Q: The target is nitrogen regulatory protein P-II from Eubacteriales.

Target sequence: MVLLTVVLNKTECLDEILHAFAENGINGATILDSTGMAHTLSDDEDFRFIASLRQILDPDRESSKTILTVIDEGKIPLVSKIVNDATGGLNNPDTGIMFCTNVTYMEGFEKNNAI

Starting nanobody, numbered sequentially: DVQLVESGGGVVQPGGSLRLSCVASGYSVSSGTQGWYRQAPGKEREKVAHINLLGEPEYADSAKGRFTISRDESKNTVYLQMNSLRPEDTAAYYCRAYVYSRSQEYWGQGTLVTVSS

Modelled complex:
Amino acid sequence: MVLLTVVLNKTECLDEILHAFAENGINGATILDSTGMAHTLSDDEDFRFIASLRQILDPDRESSKTILTVIDEGKIPLVSKIVNDATGGLNNPDTGIMFCTNVTYMEGFEKNNAI
Amino acid sequence: DVQLVESGGGVVQPGGSLRLSCVASGYSVSSGTQGWYRQAPGKEREKVAHINLLGEPEYADSAKGRFTISRDESKNTVYLQMNSLRPEDTAAYYCRAYVYSRSQEYWGQGTLVTVSS
């Protein structure tokens, strides 16, 4: 199991991503309101310490959405396709980033009973 | 515009087999998900099988081990192979697609399957 994290700057794509998750058996996700360091520091002239994230920012956006969901790691190609199709590609500037981290233990009720 | 046309229904004896086809037009089946649903007279429509964006199948308990959903992208067609048919499989079978570029589901008109001696 992995924790999928999608930091979505192109927030107009959120509904499309969530519907596609549901249609593909990804039935539970938590959405957080978030703000990136670069947008928080947009009046500062020195952004070199955040340069790796700067390629994904739109200076006109106030906030982002962060999507968290626990998935089987075999689902990574599926969710990558969904997010890239919906956003037009995460390689584009100020679109977003996604990454996975291992879940070594979890407990609780899950609503995702179909795969 | 998106259209789904089912075929392959008919009358078959118990233990027999049928293959349903759903020909899609107006979108590529690789750009969506597809499923088969059925509705017997007086009953609610129920999911039978689903195939995700990566072509991975999922089945209702009543269909597992007997039915196989598949997708042929070159023919833009989704199939349901139904084996070991039983009288309780008698229903109208509907193809469903969810098309991501349109954020919308689509349904075929259905094909009738009758399992009787």

A: All structures and effects here are computer predictions, with no lab measurement behind them.

Q: Is the Y98W/Y100L/S101A mutant predicted to be a stronger binder?

A: Yes, stronger, and it becomes the baseline. The starting nanobody has no reliable placement on the target, whereas this mutant settles against a helical face. In its CDR3, W98 rests on target H19, A20 and E23, L100 lies against E16 and D85, and A101 just grazes E16. The broad indole and compact leucine probably suit this surface, though their effects can't be separated.

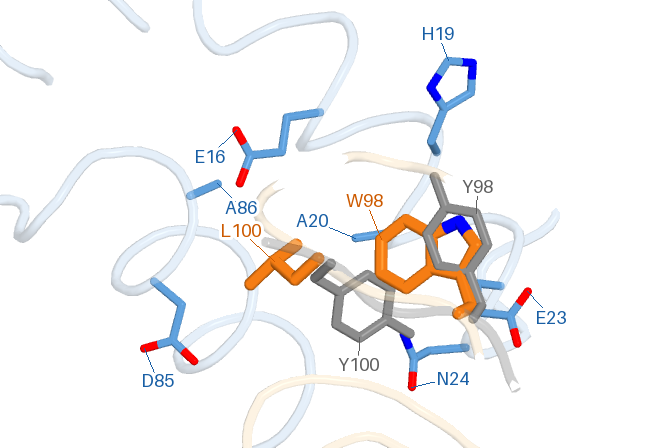
Y98W and Y100L near target E16, H19, A20, E23 and D85, with old side chains gray, new ones orange and target residues blue. Dashes in these pictures mark polar contacts in a single prediction; only those that persist from model to model count as bonds in the text.

Q: How is W98H/L100Y/A101Y expected to change binding?

A: It erodes predicted binding severely, and no dependable pose remains. Histidine offers less surface than tryptophan to cover target H19, A20 and E23, while both tyrosines add bulk beside E16. Either change could be responsible.

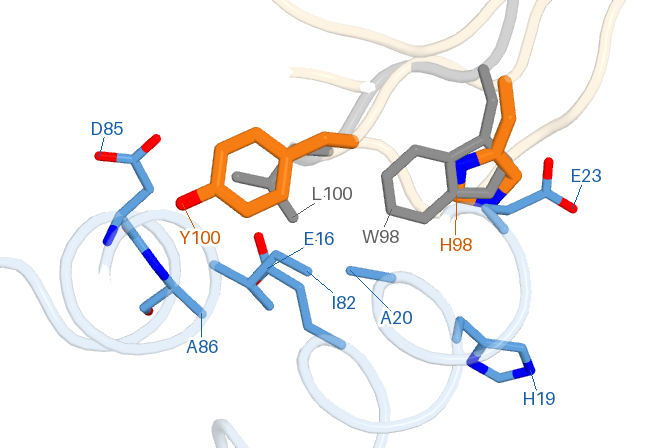
W98H and L100Y beside target E16, H19, A20, E23 and D85.

Q: What is the predicted consequence of N52K/L100W/S103K?

A: Decline, and a steep one, with the placement now uncertain. In the baseline, N52 of CDR2 leans on target L78, and S103 of CDR3 skims E16 and H19. A charged lysine may be a poor neighbor for that leucine, or tryptophan may be too large for the spot L100 fills.

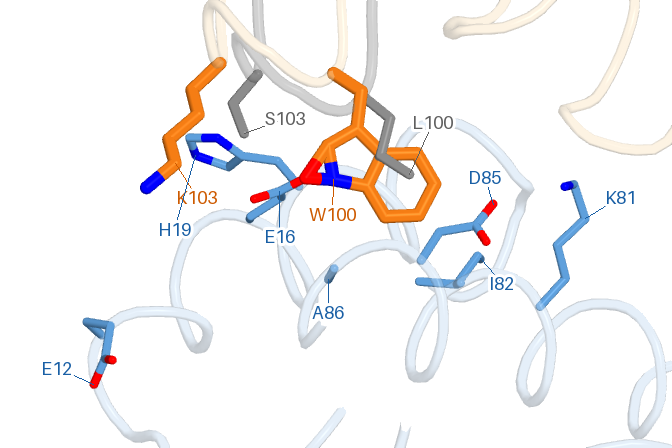
L100W and S103K among target E16, H19 and D85.

Q: L53M/L54V/S103R: good idea or bad idea for binding?

A: Good idea: predicted affinity rises sharply, making this the baseline. In CDR2, M53 keeps the leucine's backbone hydrogen bond to target N24 and its packing on N24 and K81, and its flexible chain also reaches I82 and D85. The smaller V54 gives up target P77 but holds L78 and K81. R103 replaces a glancing serine contact with a salt bridge to target D15 and packing on E16.

Elsewhere, binder S30 gains a backbone hydrogen bond to target K81, and binder E56 a salt bridge with target K75. That suggests the whole nanobody sits better, through the mutations as a set.

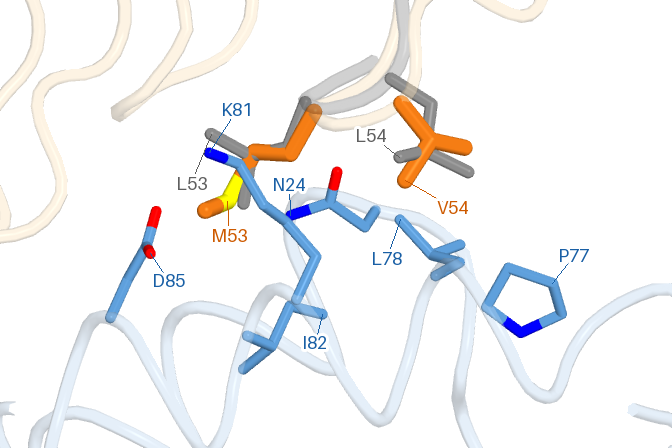
L53M and L54V against target N24, P77, L78, K81, I82 and D85.

Q: Does M53L/L100Y/R103S make a stronger binder in the model?

A: No, a far weaker one, with no clear docking position. Returning to serine removes the charge that pairs with target D15, and leucine may fall short of I82 and D85. Yet L53 and S103 both belong to an earlier design that does dock, which casts suspicion on the tyrosine.

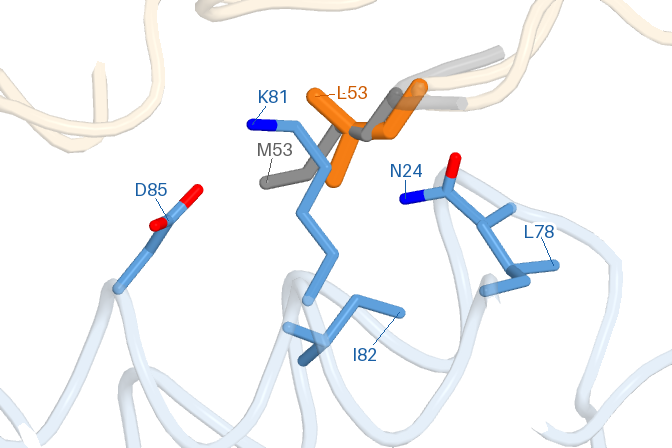
M53L near target N24, K81, I82 and D85.

Q: Briefly, what does T33Y/M53L/R96I do to binding?

A: It cuts predicted binding sharply and leaves the pose unresolved. In the baseline, T33 of CDR1 touches target E23, and R96 of CDR3 forms a salt bridge with the same glutamate. Isoleucine cannot pair with that charge, tyrosine may crowd the site, and the methionine's reach is gone too.

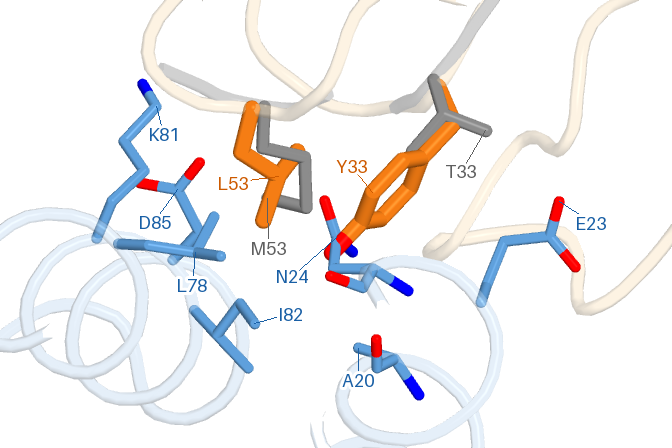
T33Y and M53L overlaid on the baseline's pose, near target E23, N24, K81 and I82.

Q: What is the forecast for S31N/W98R?

A: Decline, a large one, with no trustworthy placement. S31 in CDR1 only brushes target D85, so the likelier cause is losing W98's broad contact with H19, A20 and E23. Arginine could in principle pair with E23, but it is a poor substitute for a wide aromatic ring.

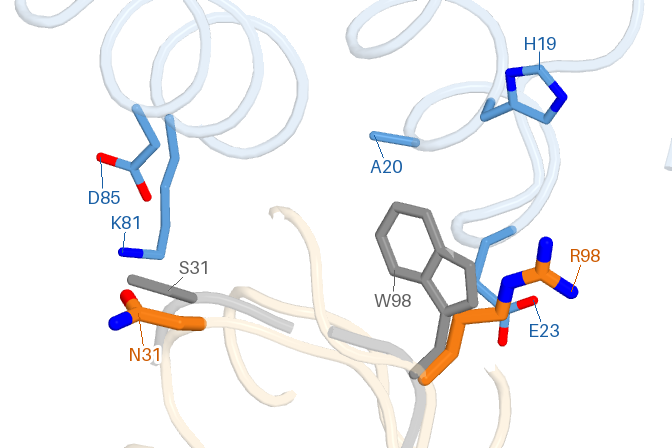
S31N and W98R with target H19, A20, E23 and D85.

Q: Is S30V/L100F/R103W a good or bad idea?

A: Bad idea; predicted binding plunges and the pose is lost. Tryptophan cannot replace R103's salt bridge to target D15, and phenylalanine again puts a ring where leucine fits against E16 and D85. Binder S30 bonds to target K81 through backbone, so valine's effect is harder to judge.

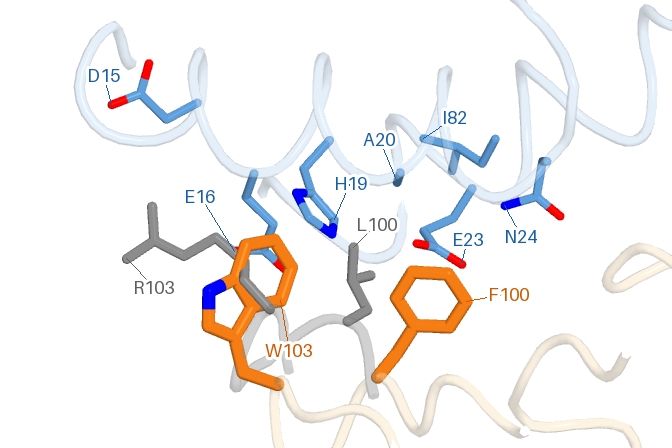
L100F and R103W near target D15, E16 and H19.

Q: Should S30A/R96V/R103N bind more strongly?

A: No, it's predicted to be weaker, though it still docks. A30 keeps the backbone bond to target K81, so that bond doesn't need the serine hydroxyl. V96 makes no consistent contact, and N103 shifts to packing and hydrogen bonding with target H19. That apparently doesn't repay the lost salt bridges to E23 and D15.

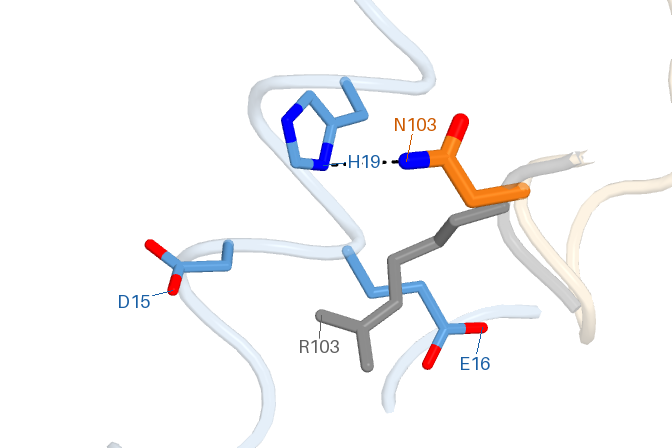
R103N beside target D15, E16 and H19.

Q: How does N52G/V54F/R103Q affect binding?

A: It erodes binding heavily in the prediction, and the nanobody finds no convincing position. Glycine removes the side chain touching target L78 and may loosen CDR2, while phenylalanine may overfill the valine's place by L78 and K81. Neutral glutamine also forfeits the charge pairing with target D15.

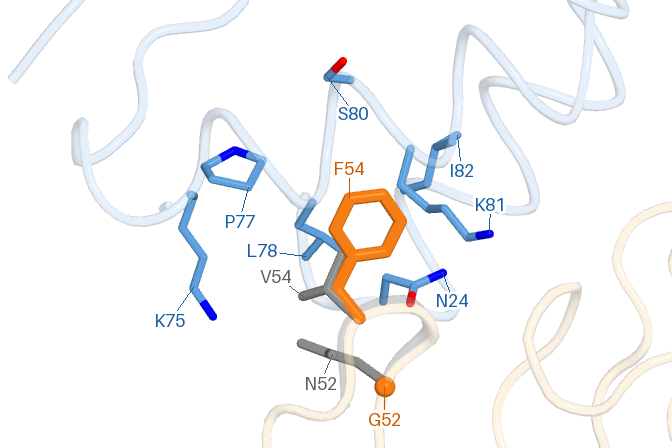
N52G and V54F laid onto the baseline's pose, by target P77, L78 and K81.

Q: Can you sum up S31K/R96G?

A: Decline, according to the model, though the pose survives. K31 only grazes target D85, just as serine does, so its charge gains no salt bridge. G96 has no side chain to offer target E23, and that lost pairing probably explains the drop.

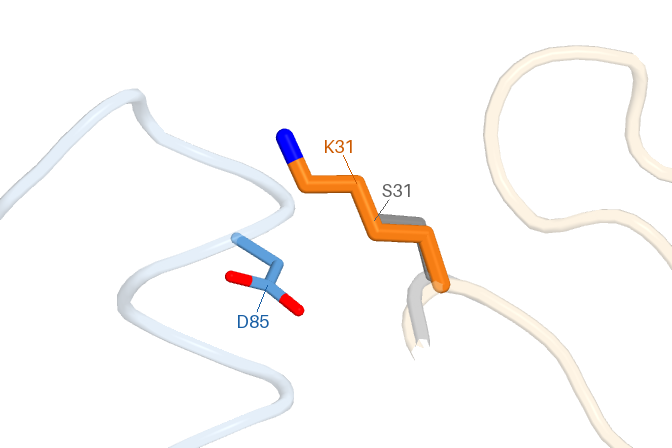
S31K next to target D85.

Q: T33A/N52Q: good or bad for binding?

A: Bad; expected binding falls a long way, with no settled pose. Alanine trims the side chain resting on target E23, and glutamine lengthens the one on L78. The contacts don't explain why such modest changes cost so much.

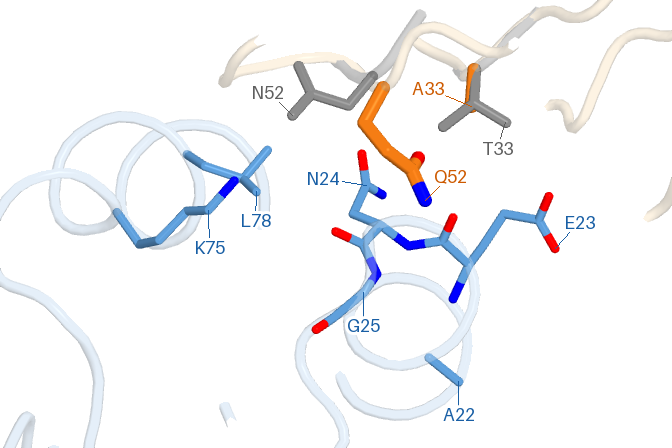
T33A and N52Q superposed on the baseline's pose, near target E23, N24 and L78.

Q: Is R96S/A101L/R103Y a stronger binder?

A: No, it's modelled as weaker. L101 improves on alanine's faint touch, packing on target E16 and making a backbone hydrogen bond to it, and Y103 also packs and hydrogen bonds there. But S96 loses hold of target E23, and the D15 salt bridge disappears. Extra neutral contacts seem not to replace those charge pairs.

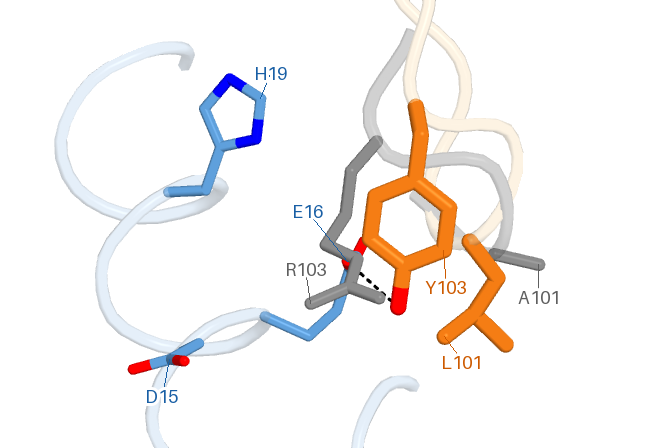
A101L and R103Y around target D15, E16 and H19.

Q: What does S30N/H50F/L100Y do to binding?

A: It weakens predicted binding greatly, leaving no reliable pose. In the baseline, H50 of CDR2 hardly meets target E23, and S30 bonds to K81 through backbone. The main suspect is tyrosine replacing L100 against target E16 and D85, since no design with an aromatic ring there docks convincingly, although that change is never made alone.

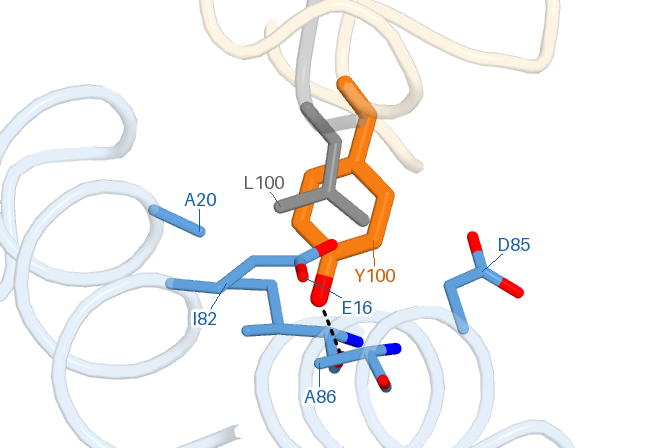
L100Y near target E16, A20, I82 and D85.

Q: What follows from S31R/T33V?

A: Improvement in predicted binding, so this becomes the baseline. Where serine only brushes target D85, R31 forms a salt bridge, packs against it and hydrogen bonds to its backbone. Arginine's longer reach and forked, bond-donating tip may explain why it engages where lysine doesn't. V33, similar in shape to threonine, keeps the packing on target E23. The new contacts point to R31, but valine may contribute.

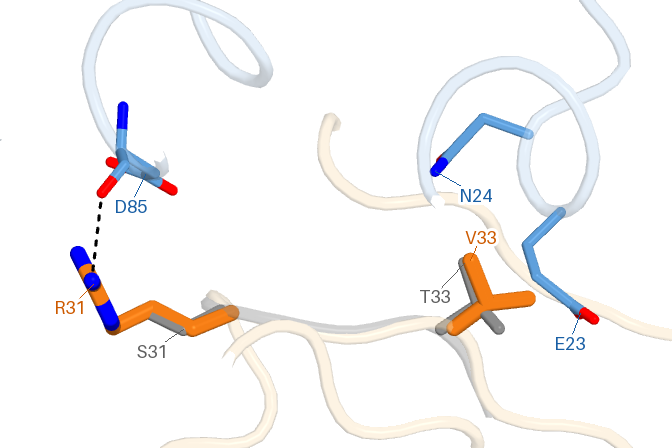
S31R and T33V with target E23, N24 and D85.

Q: Is R31K/M53L/R96Y a good idea or a bad one?

A: A bad one; computed binding drops steeply and the placement becomes uncertain. Lysine keeps the charge but probably not arginine's several contacts with target D85. Tyrosine gives up the salt bridge to E23, and leucine likely covers less of I82 and D85 than methionine does.

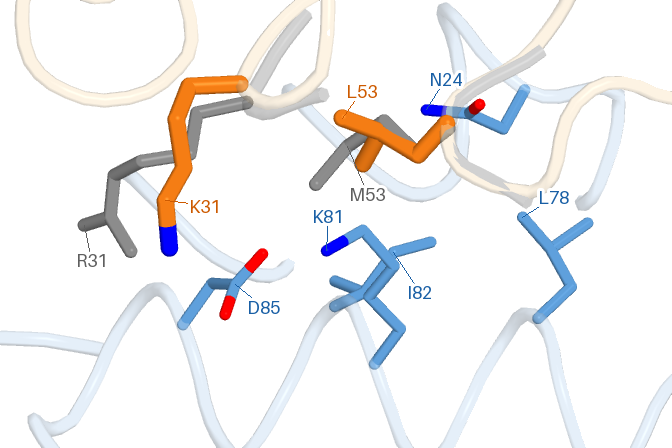
R31K and M53L beside target N24, K81, I82 and D85.

Q: Does V33E/R96K bind more strongly?

A: No, it's predicted to be much weaker. E33 gains a hydrogen bond to target N24 but puts a negative charge close to E23, while K96 barely reaches that glutamate. Repulsion and the lost salt bridge plausibly displace CDR2 as well: binder M53 loses its hold on target N24, and binder E56 its salt bridge with K75.

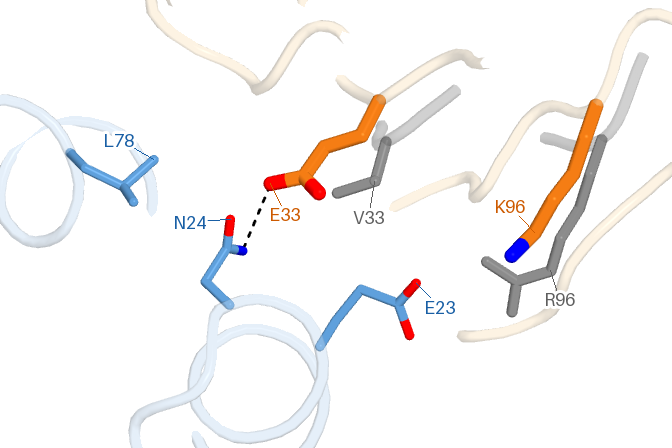
V33E and R96K near target E23 and N24.

Q: Which design comes out best overall?

A: The one carrying S31R/T33V/L53M/L54V/Y98W/Y100L/S101A/S103R. It has a confidently modelled interface and is predicted to bind far better than the start.

Its sequence: DVQLVESGGGVVQPGGSLRLSCVASGYSVSRGVQGWYRQAPGKEREKVAHINMVGEPEYADSAKGRFTISRDESKNTVYLQMNSLRPEDTAAYYCRAWVLARRQEYWGQGTLVTVSS

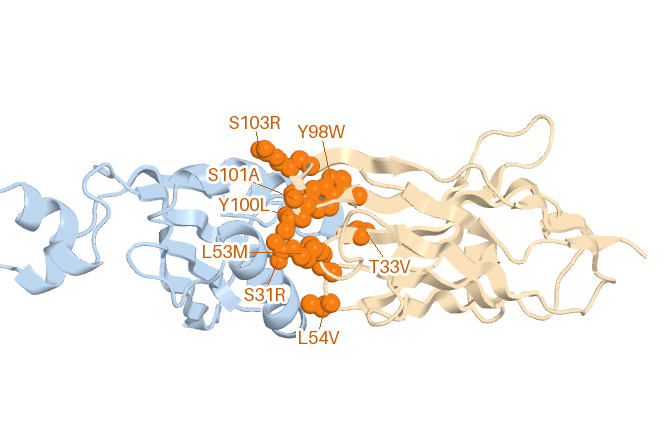
The final complex, target pale blue and nanobody pale orange, with side chains that differ from the start as orange spheres.

Q: What does this target want from a binder?

A: The predictions favor arginines at binder positions 31, 96 and 103, paired with target D85, E23 and D15, and a glutamate at 56 facing target K75. Between those charges they favor well-sized packing groups: W98 over target H19, A20 and E23, L100 against E16 and D85, and V33 on E23. In CDR2, M53 spans target N24, K81, I82 and D85, with compact N52 and V54 on L78. Backbone hydrogen bonds at binder positions 30 and 53 complete the interface.

They disfavor aromatic rings at 100, a negative charge beside target E23, and replacing the arginines, even with lysine. Every mutant that gives up R96 fares worse. Because the mutations always come in groups, each single preference remains an inference.